# Nanobody mutations against a GntR family transcriptional regulator

The target is a GntR family transcriptional regulator from Gammaproteobacteria.

Target sequence: MTLKTKLELARVKMIRYRILKVLDAGRPYPVGDGLLVEVLVDADLNVTQHEIRKALQYLADKGYLALSQPDSAAHWEARLLPQGVDYLENPSHDDPGITRPVEL

Starting nanobody, numbered sequentially along the chain: QVQLVESGGGLVQPGGSLRLSCAASRSISSFSSMGWYRQAPGKERESVASHYNGRFTLYADSVKGRFTISRDNAKNTVYLQMNSLKPEDTAVYYCTTRDLVTRERSWGQGTQVTVSS

Nothing here comes from a binding experiment: every structure and outcome is a computed prediction.

## Position 58 in CDR2

The binder's Leu58 rests against target Val39. What happens when L58G removes its side chain?

Prediction: The mutation is predicted to be neutral. Gly58 has no steady target contact. Elsewhere, binder Ser47 gains contact with target Asp42 and binder Tyr52 with target Leu35, while binder Arg98 loses its salt bridge to Asp42. Either leucine contributes little or these shifts offset its loss. The starting sequence remains the working design, and only a beneficial candidate replaces it.

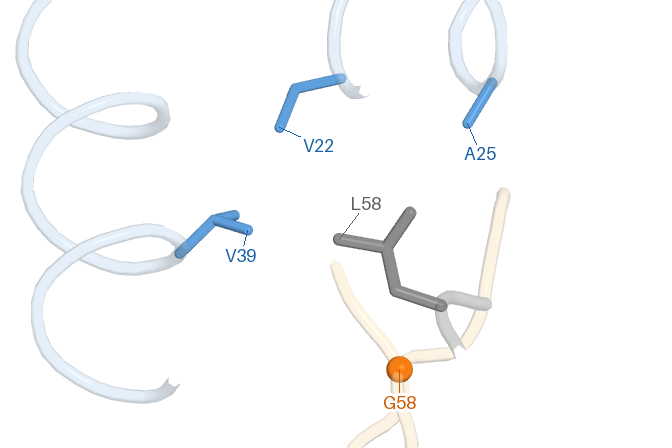
L58G near target Val22, Ala25 and Val39, with the old side chain in gray, the new one in orange and target residues in blue. Dashes in these pictures mark polar contacts in a single prediction; the text follows the consensus of the predictions, so the two can differ.

How does L58E fare, putting an acid where the binder's Leu58 meets target Val39?

Prediction: It is predicted to be strongly deleterious, and no reliable binding arrangement emerges. A likely reason is the cost of stripping water from a carboxylate beside a nonpolar surface.

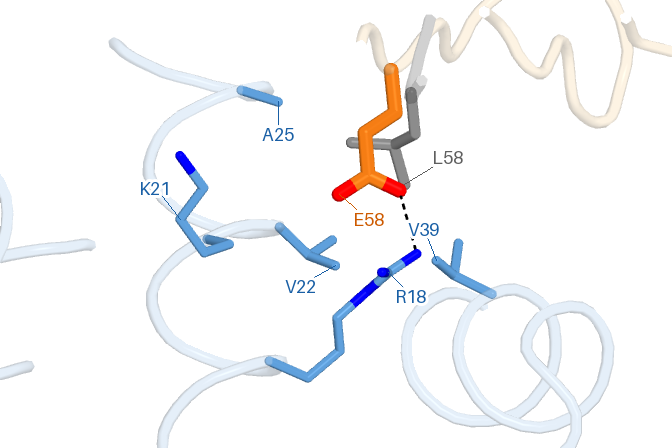
L58E with target Arg18, Lys21, Val22, Ala25 and Val39.

What if L58Y replaces the same leucine, next to target Val39, with an aromatic residue?

Prediction: This candidate is predicted to destabilize the complex greatly, leaving the nanobody's placement uncertain. Tyrosine's broad, rigid ring may not fit the space available.

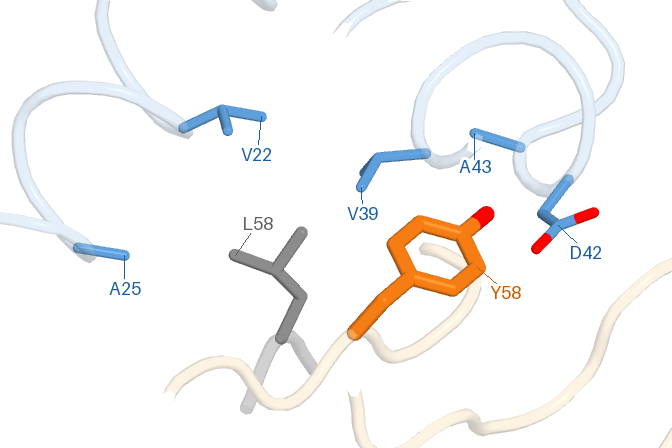
L58Y with target Val22, Ala25, Val39, Asp42 and Ala43.

L58M trades the branched leucine touching target Val39 for an unbranched side chain. What is the effect?

Prediction: L58M is predicted to stabilize the complex and enters the working design. Met58 lies against target Lys21, Val22 and Ala25, a helical patch that its flexible, nonpolar chain probably reaches more easily than leucine can. Binder Asp61 and Arg98 gain salt bridges to target Lys21 and Asp44, respectively. At target Asp42, a hydrogen bond from binder Ser33 appears, while one from binder Tyr37 to the backbone is lost.

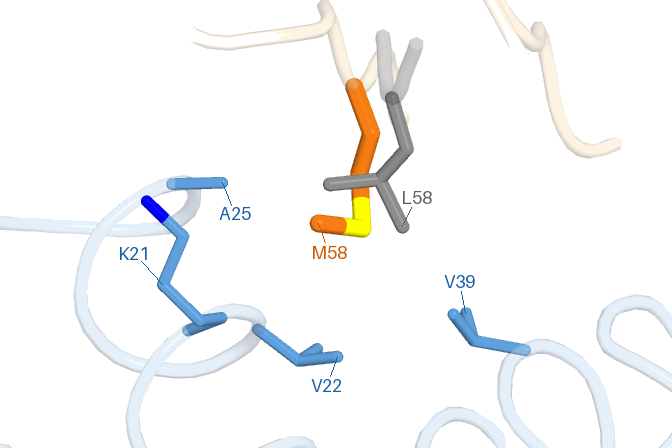
L58M with target Lys21, Val22, Ala25 and Val39.

## The CDR2 aromatics and neighboring CDR1

The binder's Tyr52 sits against target Val39 and Asp42 and hydrogen-bonds to the latter. What does Y52W do?

Prediction: The larger ring is predicted to be deleterious. Trp52 keeps both packing partners and adds target Glu38, but makes no hydrogen bond to Asp42. The bond from binder Ser33 to Asp42 also disappears, as do the recently gained contacts with target Ala25 and Asp44. Extra surface apparently fails to repay these losses.

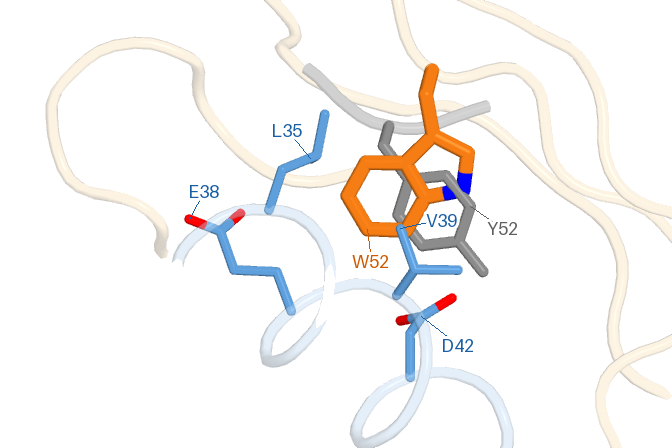
Y52W with target Leu35, Glu38, Val39 and Asp42.

The binder's Ser32, in CDR1, only grazes target Glu38, while its Tyr52 contacts target Val39 and bonds to Asp42. How do S32D and Y52F fare together?

Prediction: The pair is predicted to be strongly deleterious. Phe52 preserves the packing but lacks the hydroxyl that bonds to Asp42, and Asp32 brings a negative charge close to Glu38. Both are plausible penalties, and this candidate cannot separate them.

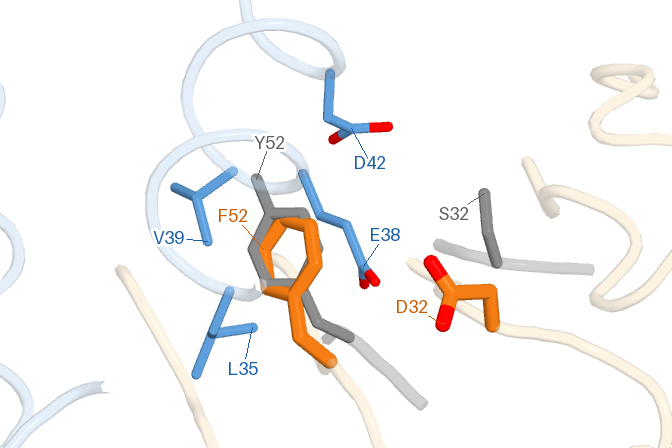
S32D and Y52F with target Leu35, Glu38, Val39 and Asp42.

The binder's Phe56 nestles among target Val22, Ala25, Gly26, Leu35 and Val39. What follows when F56Y adds a hydroxyl?

Prediction: A large destabilization of the complex is predicted. Tyr56 retains all of these neighbors and even hydrogen-bonds to the backbone of Val22, so the contacts alone do not explain the result. Burying a polar group in this nonpolar pocket may cost more than the bond returns.

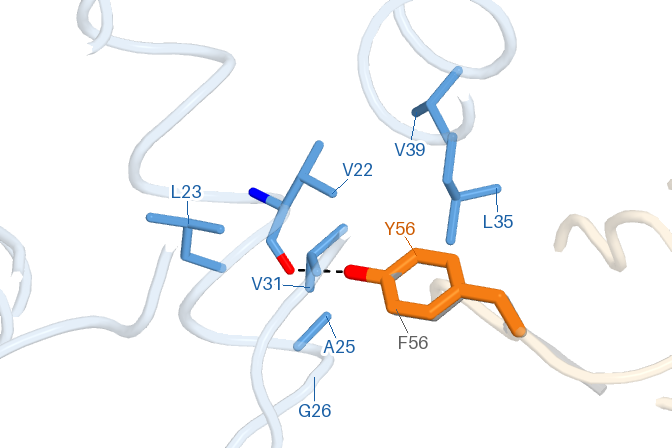
F56Y with target Val22, Leu23, Ala25, Gly26, Val31, Leu35 and Val39.

## CDR3 charges and CDR2 packing

In the binder's CDR3, Arg98 forms salt bridges with target Asp42 and Asp44. What is the effect of R98F?

Prediction: R98F is predicted to be highly deleterious, and the model finds no dependable pose. Phenylalanine offers neither charge nor hydrogen-bond donors, which probably makes it a poor partner for the two acids.

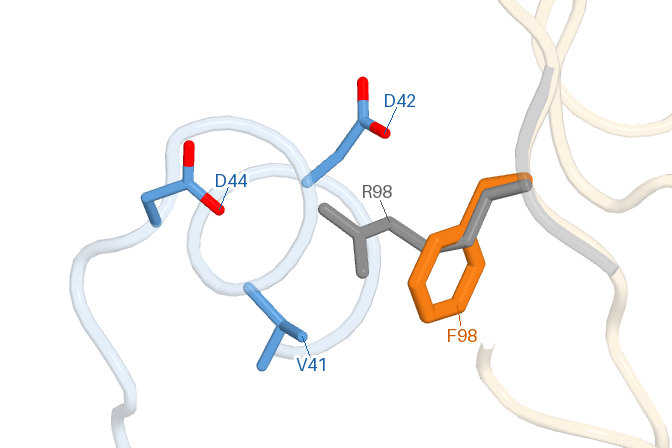
R98F overlaid on the earlier design's pose, with target Val41, Asp42 and Asp44.

Binder Arg103 pairs with target Glu38, and binder Arg105 engages both the carboxylate and the backbone of target Asp42. What comes of combining R103Q and R105W?

Prediction: Together they are predicted to destabilize the complex severely, with no trustworthy pose to inspect. Removing two positive charges opposite an acidic surface is the likely cause, though each mutation's share is unknown.

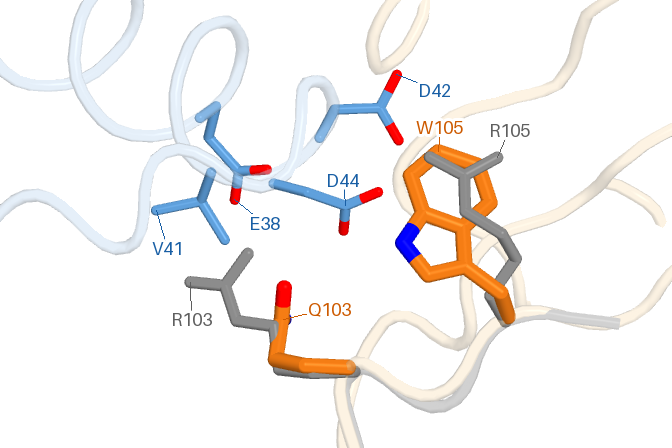
R103Q and R105W overlaid on the earlier design's pose, with target Glu38, Val41, Asp42 and Asp44.

The binder's Met58 touches target Lys21, Val22 and Ala25. How does M58W compare?

Prediction: Tryptophan is predicted to be strongly deleterious, and the binding mode becomes uncertain. Taken with the tyrosine result, this suggests that the site accommodates a slender chain much better than a bulky ring.

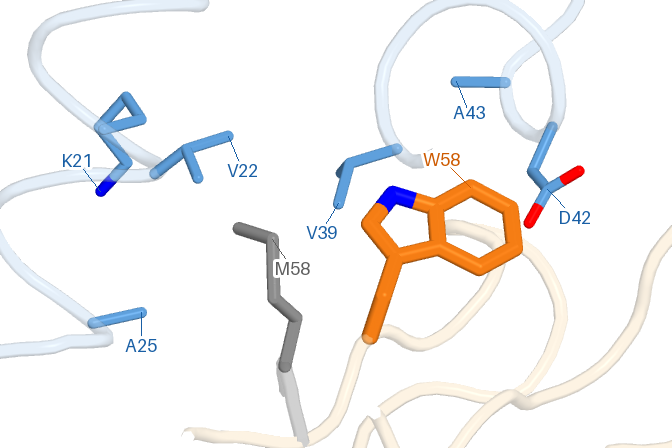
M58W with target Lys21, Val22, Ala25, Val39, Asp42 and Ala43.

Y52H puts a smaller, polar ring in place of the binder tyrosine that contacts target Val39 and bonds to Asp42. What results?

Prediction: The mutation is predicted to destabilize the complex substantially. His52 still touches both residues, but the hydrogen bond is gone and the nanobody shifts: its Phe56 meets target Val31, and its Met58 leaves target Ala25. Histidine may be too short to reproduce tyrosine's bond.

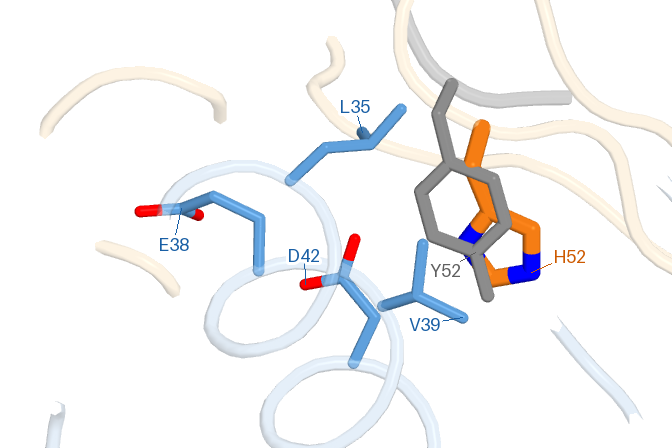
Y52H with target Leu35, Glu38, Val39 and Asp42.

## Around target Glu38 and Asp42

Binder Ser32 brushes target Glu38, and binder Arg103 forms a salt bridge with it. What happens with S32Y and R103Y?

Prediction: This candidate is predicted to be highly deleterious and yields no convincing pose. Crowding at position 32, loss of the charge pair, or both could be responsible.

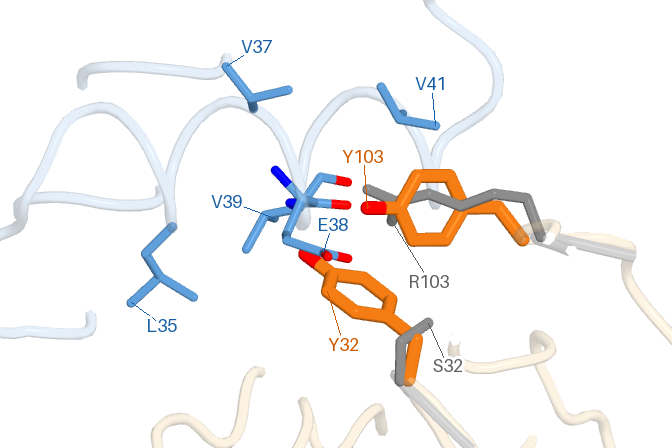
S32Y and R103Y overlaid on the earlier design's pose, with target Leu35, Val37, Glu38, Val39 and Val41.

The binder's Asn53, in CDR2, has no lasting contact with the target. What does N53S do?

Prediction: N53S is predicted to be beneficial and joins L58M in the working design. Ser53 hydrogen-bonds to target Glu38 through both its backbone and its side chain, and binder Arg98 gains packing against target Val41. The short serine probably lets the carboxylate approach both donors.

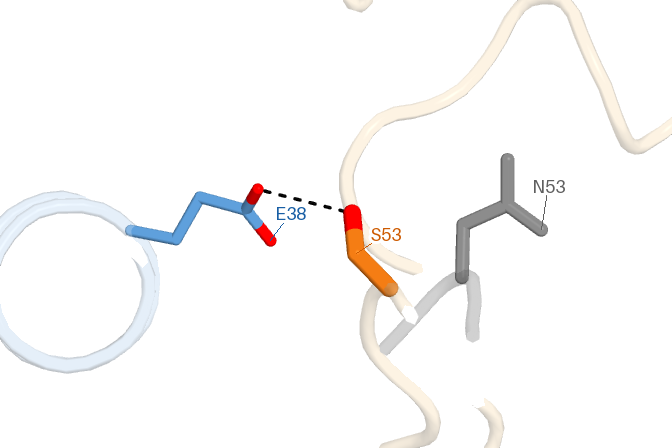
N53S with target Glu38.

Binder Tyr52 contacts target Val39 and bonds to Asp42, while binder Ser53 now bonds to target Glu38. How do Y52D and S53E fare?

Prediction: The combination is predicted to destabilize the complex greatly, and no pose is well supported. It replaces two side-chain donors with acids facing an already acidic helix, so repulsion is a likely contributor.

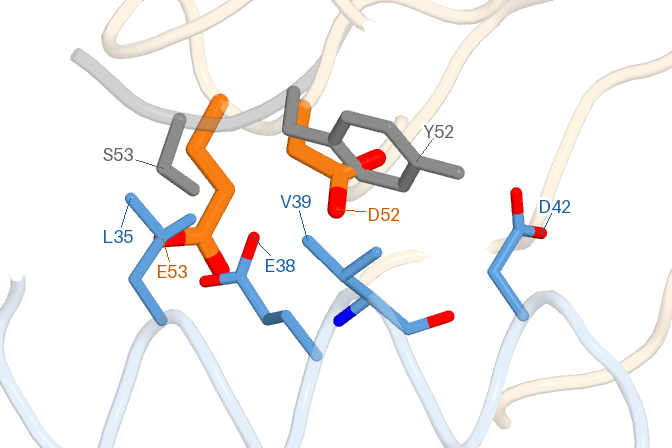
Y52D and S53E overlaid on the earlier design's pose, with target Leu35, Glu38, Val39 and Asp42.

Binder Ser33 hydrogen-bonds to target Asp42, while binder Arg55 has no steady partner in the working design. What is the effect of S33A with R55S?

Prediction: The pair is predicted to stabilize the complex, and both mutations enter the working design. Ala33 rests against Asp42 without a hydrogen bond, Ser55 stays clear of the target, and binder Arg98 loses some packing on Asp42. These contacts do not readily explain the gain, and neither mutation can be credited alone.

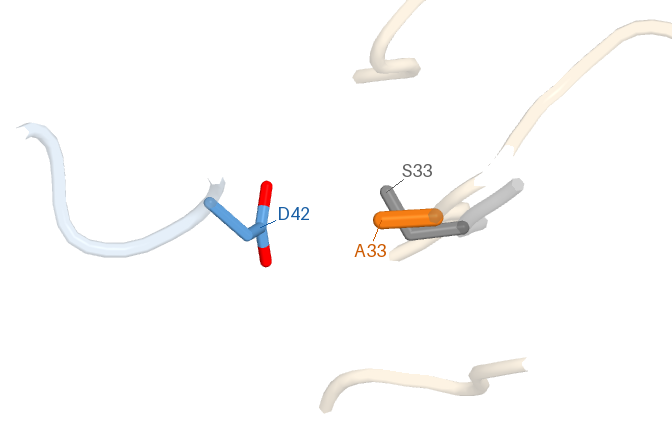
S33A with target Asp42.

Binder Arg103 now lies against target Val41, and binder Tyr52 still contacts target Val39 and bonds to Asp42. What do Y52I and R103W do together?

Prediction: They are predicted to be strongly deleterious, leaving the pose unresolved. Isoleucine cannot supply tyrosine's hydrogen bond, and tryptophan exchanges a positive charge for rigid bulk. Either could matter.

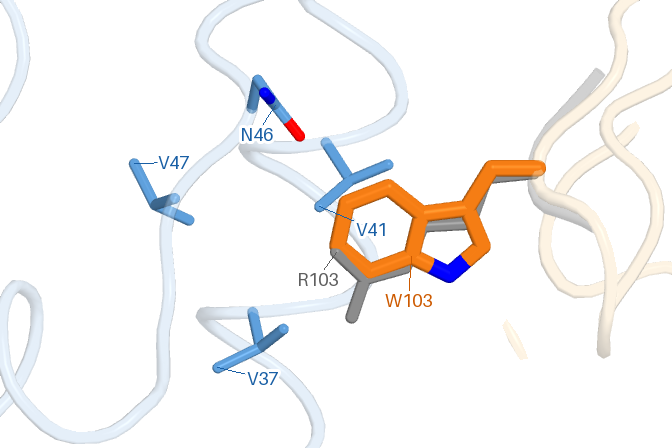
R103W overlaid on the earlier design's pose, with target Val37, Val41, Asn46 and Val47.

Y52Q puts an amide in place of the binder ring that lies on target Val39 and bonds to Asp42. What follows?

Prediction: A large destabilization is predicted, without a reliable pose. Glutamine can donate hydrogen bonds, but it probably lacks the reach and flat packing surface that let tyrosine do both jobs.

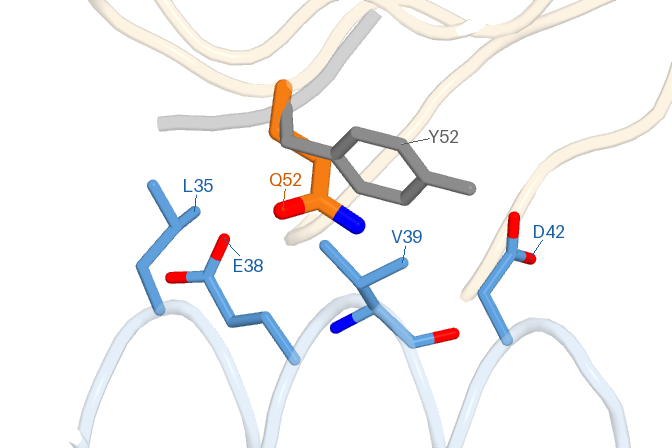
Y52Q overlaid on the earlier design's pose, with target Leu35, Glu38, Val39 and Asp42.

The binder's Ala33 touches target Asp42. How does A33H fare?

Prediction: A33H is predicted to be deleterious and is not kept. His33 still touches Asp42 but gains no hydrogen bond. The contacts show no clear cause, although the ring may crowd a spot that suits the smaller alanine or serine.

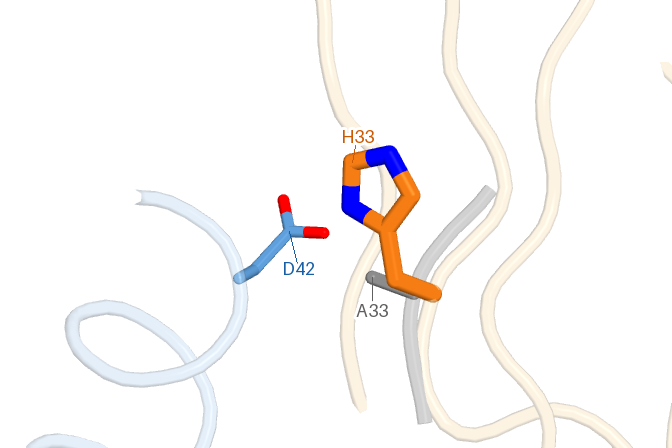
A33H with target Asp42.

## What this target wants from a binder

The best design carries S33A, N53S, R55S and L58M. It is predicted to form a far more favorable complex than the starting nanobody, with a confidently modelled interface.

Final sequence: QVQLVESGGGLVQPGGSLRLSCAASRSISSFSAMGWYRQAPGKERESVASHYSGSFTMYADSVKGRFTISRDNAKNTVYLQMNSLKPEDTAVYYCTTRDLVTRERSWGQGTQVTVSS

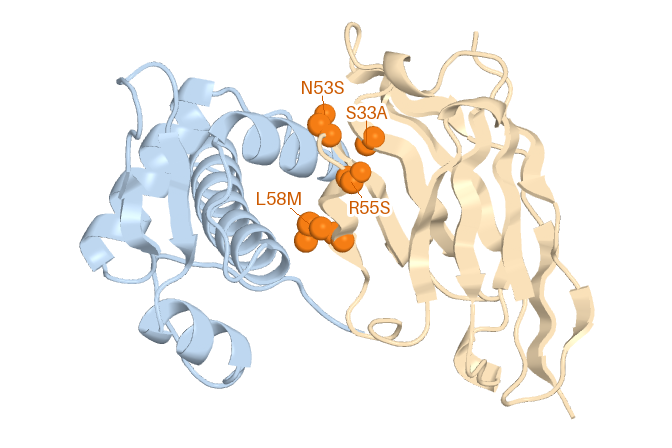
The whole final complex, with the target in pale blue, the binder in pale orange and side chains that differ from the start as orange spheres.

On the target's nonpolar helical surface, the predictions favor closely fitted hydrophobic side chains. Binder Phe56 covers target Val22, Ala25, Gly26 and Leu35, and the flexible Met58 adds packing on Val22 and Ala25. Nearby, binder Asp61 pairs with target Lys21.

Around the target's acids, they favor hydrogen-bond donors and positive charge. Binder Tyr52 packs on target Val39 while bonding to Asp42, and no tested replacement matches it. Binder Ser53 bonds to target Glu38, and the small Ser32 and Ala33 fit against Glu38 and Asp42. In CDR3, Arg98 pairs with target Asp42 and Asp44, Arg105 pairs with Asp42, and Arg103 rests on Val41.

The predictions disfavor an acid or large ring at binder position 58, a hydroxyl on the ring at 56, histidine at 33 and an aromatic in place of Arg98. Candidates that add acids near target Glu38 and Asp42, or replace binder Arg103 or Arg105, also fare poorly, though that evidence comes only from paired mutations.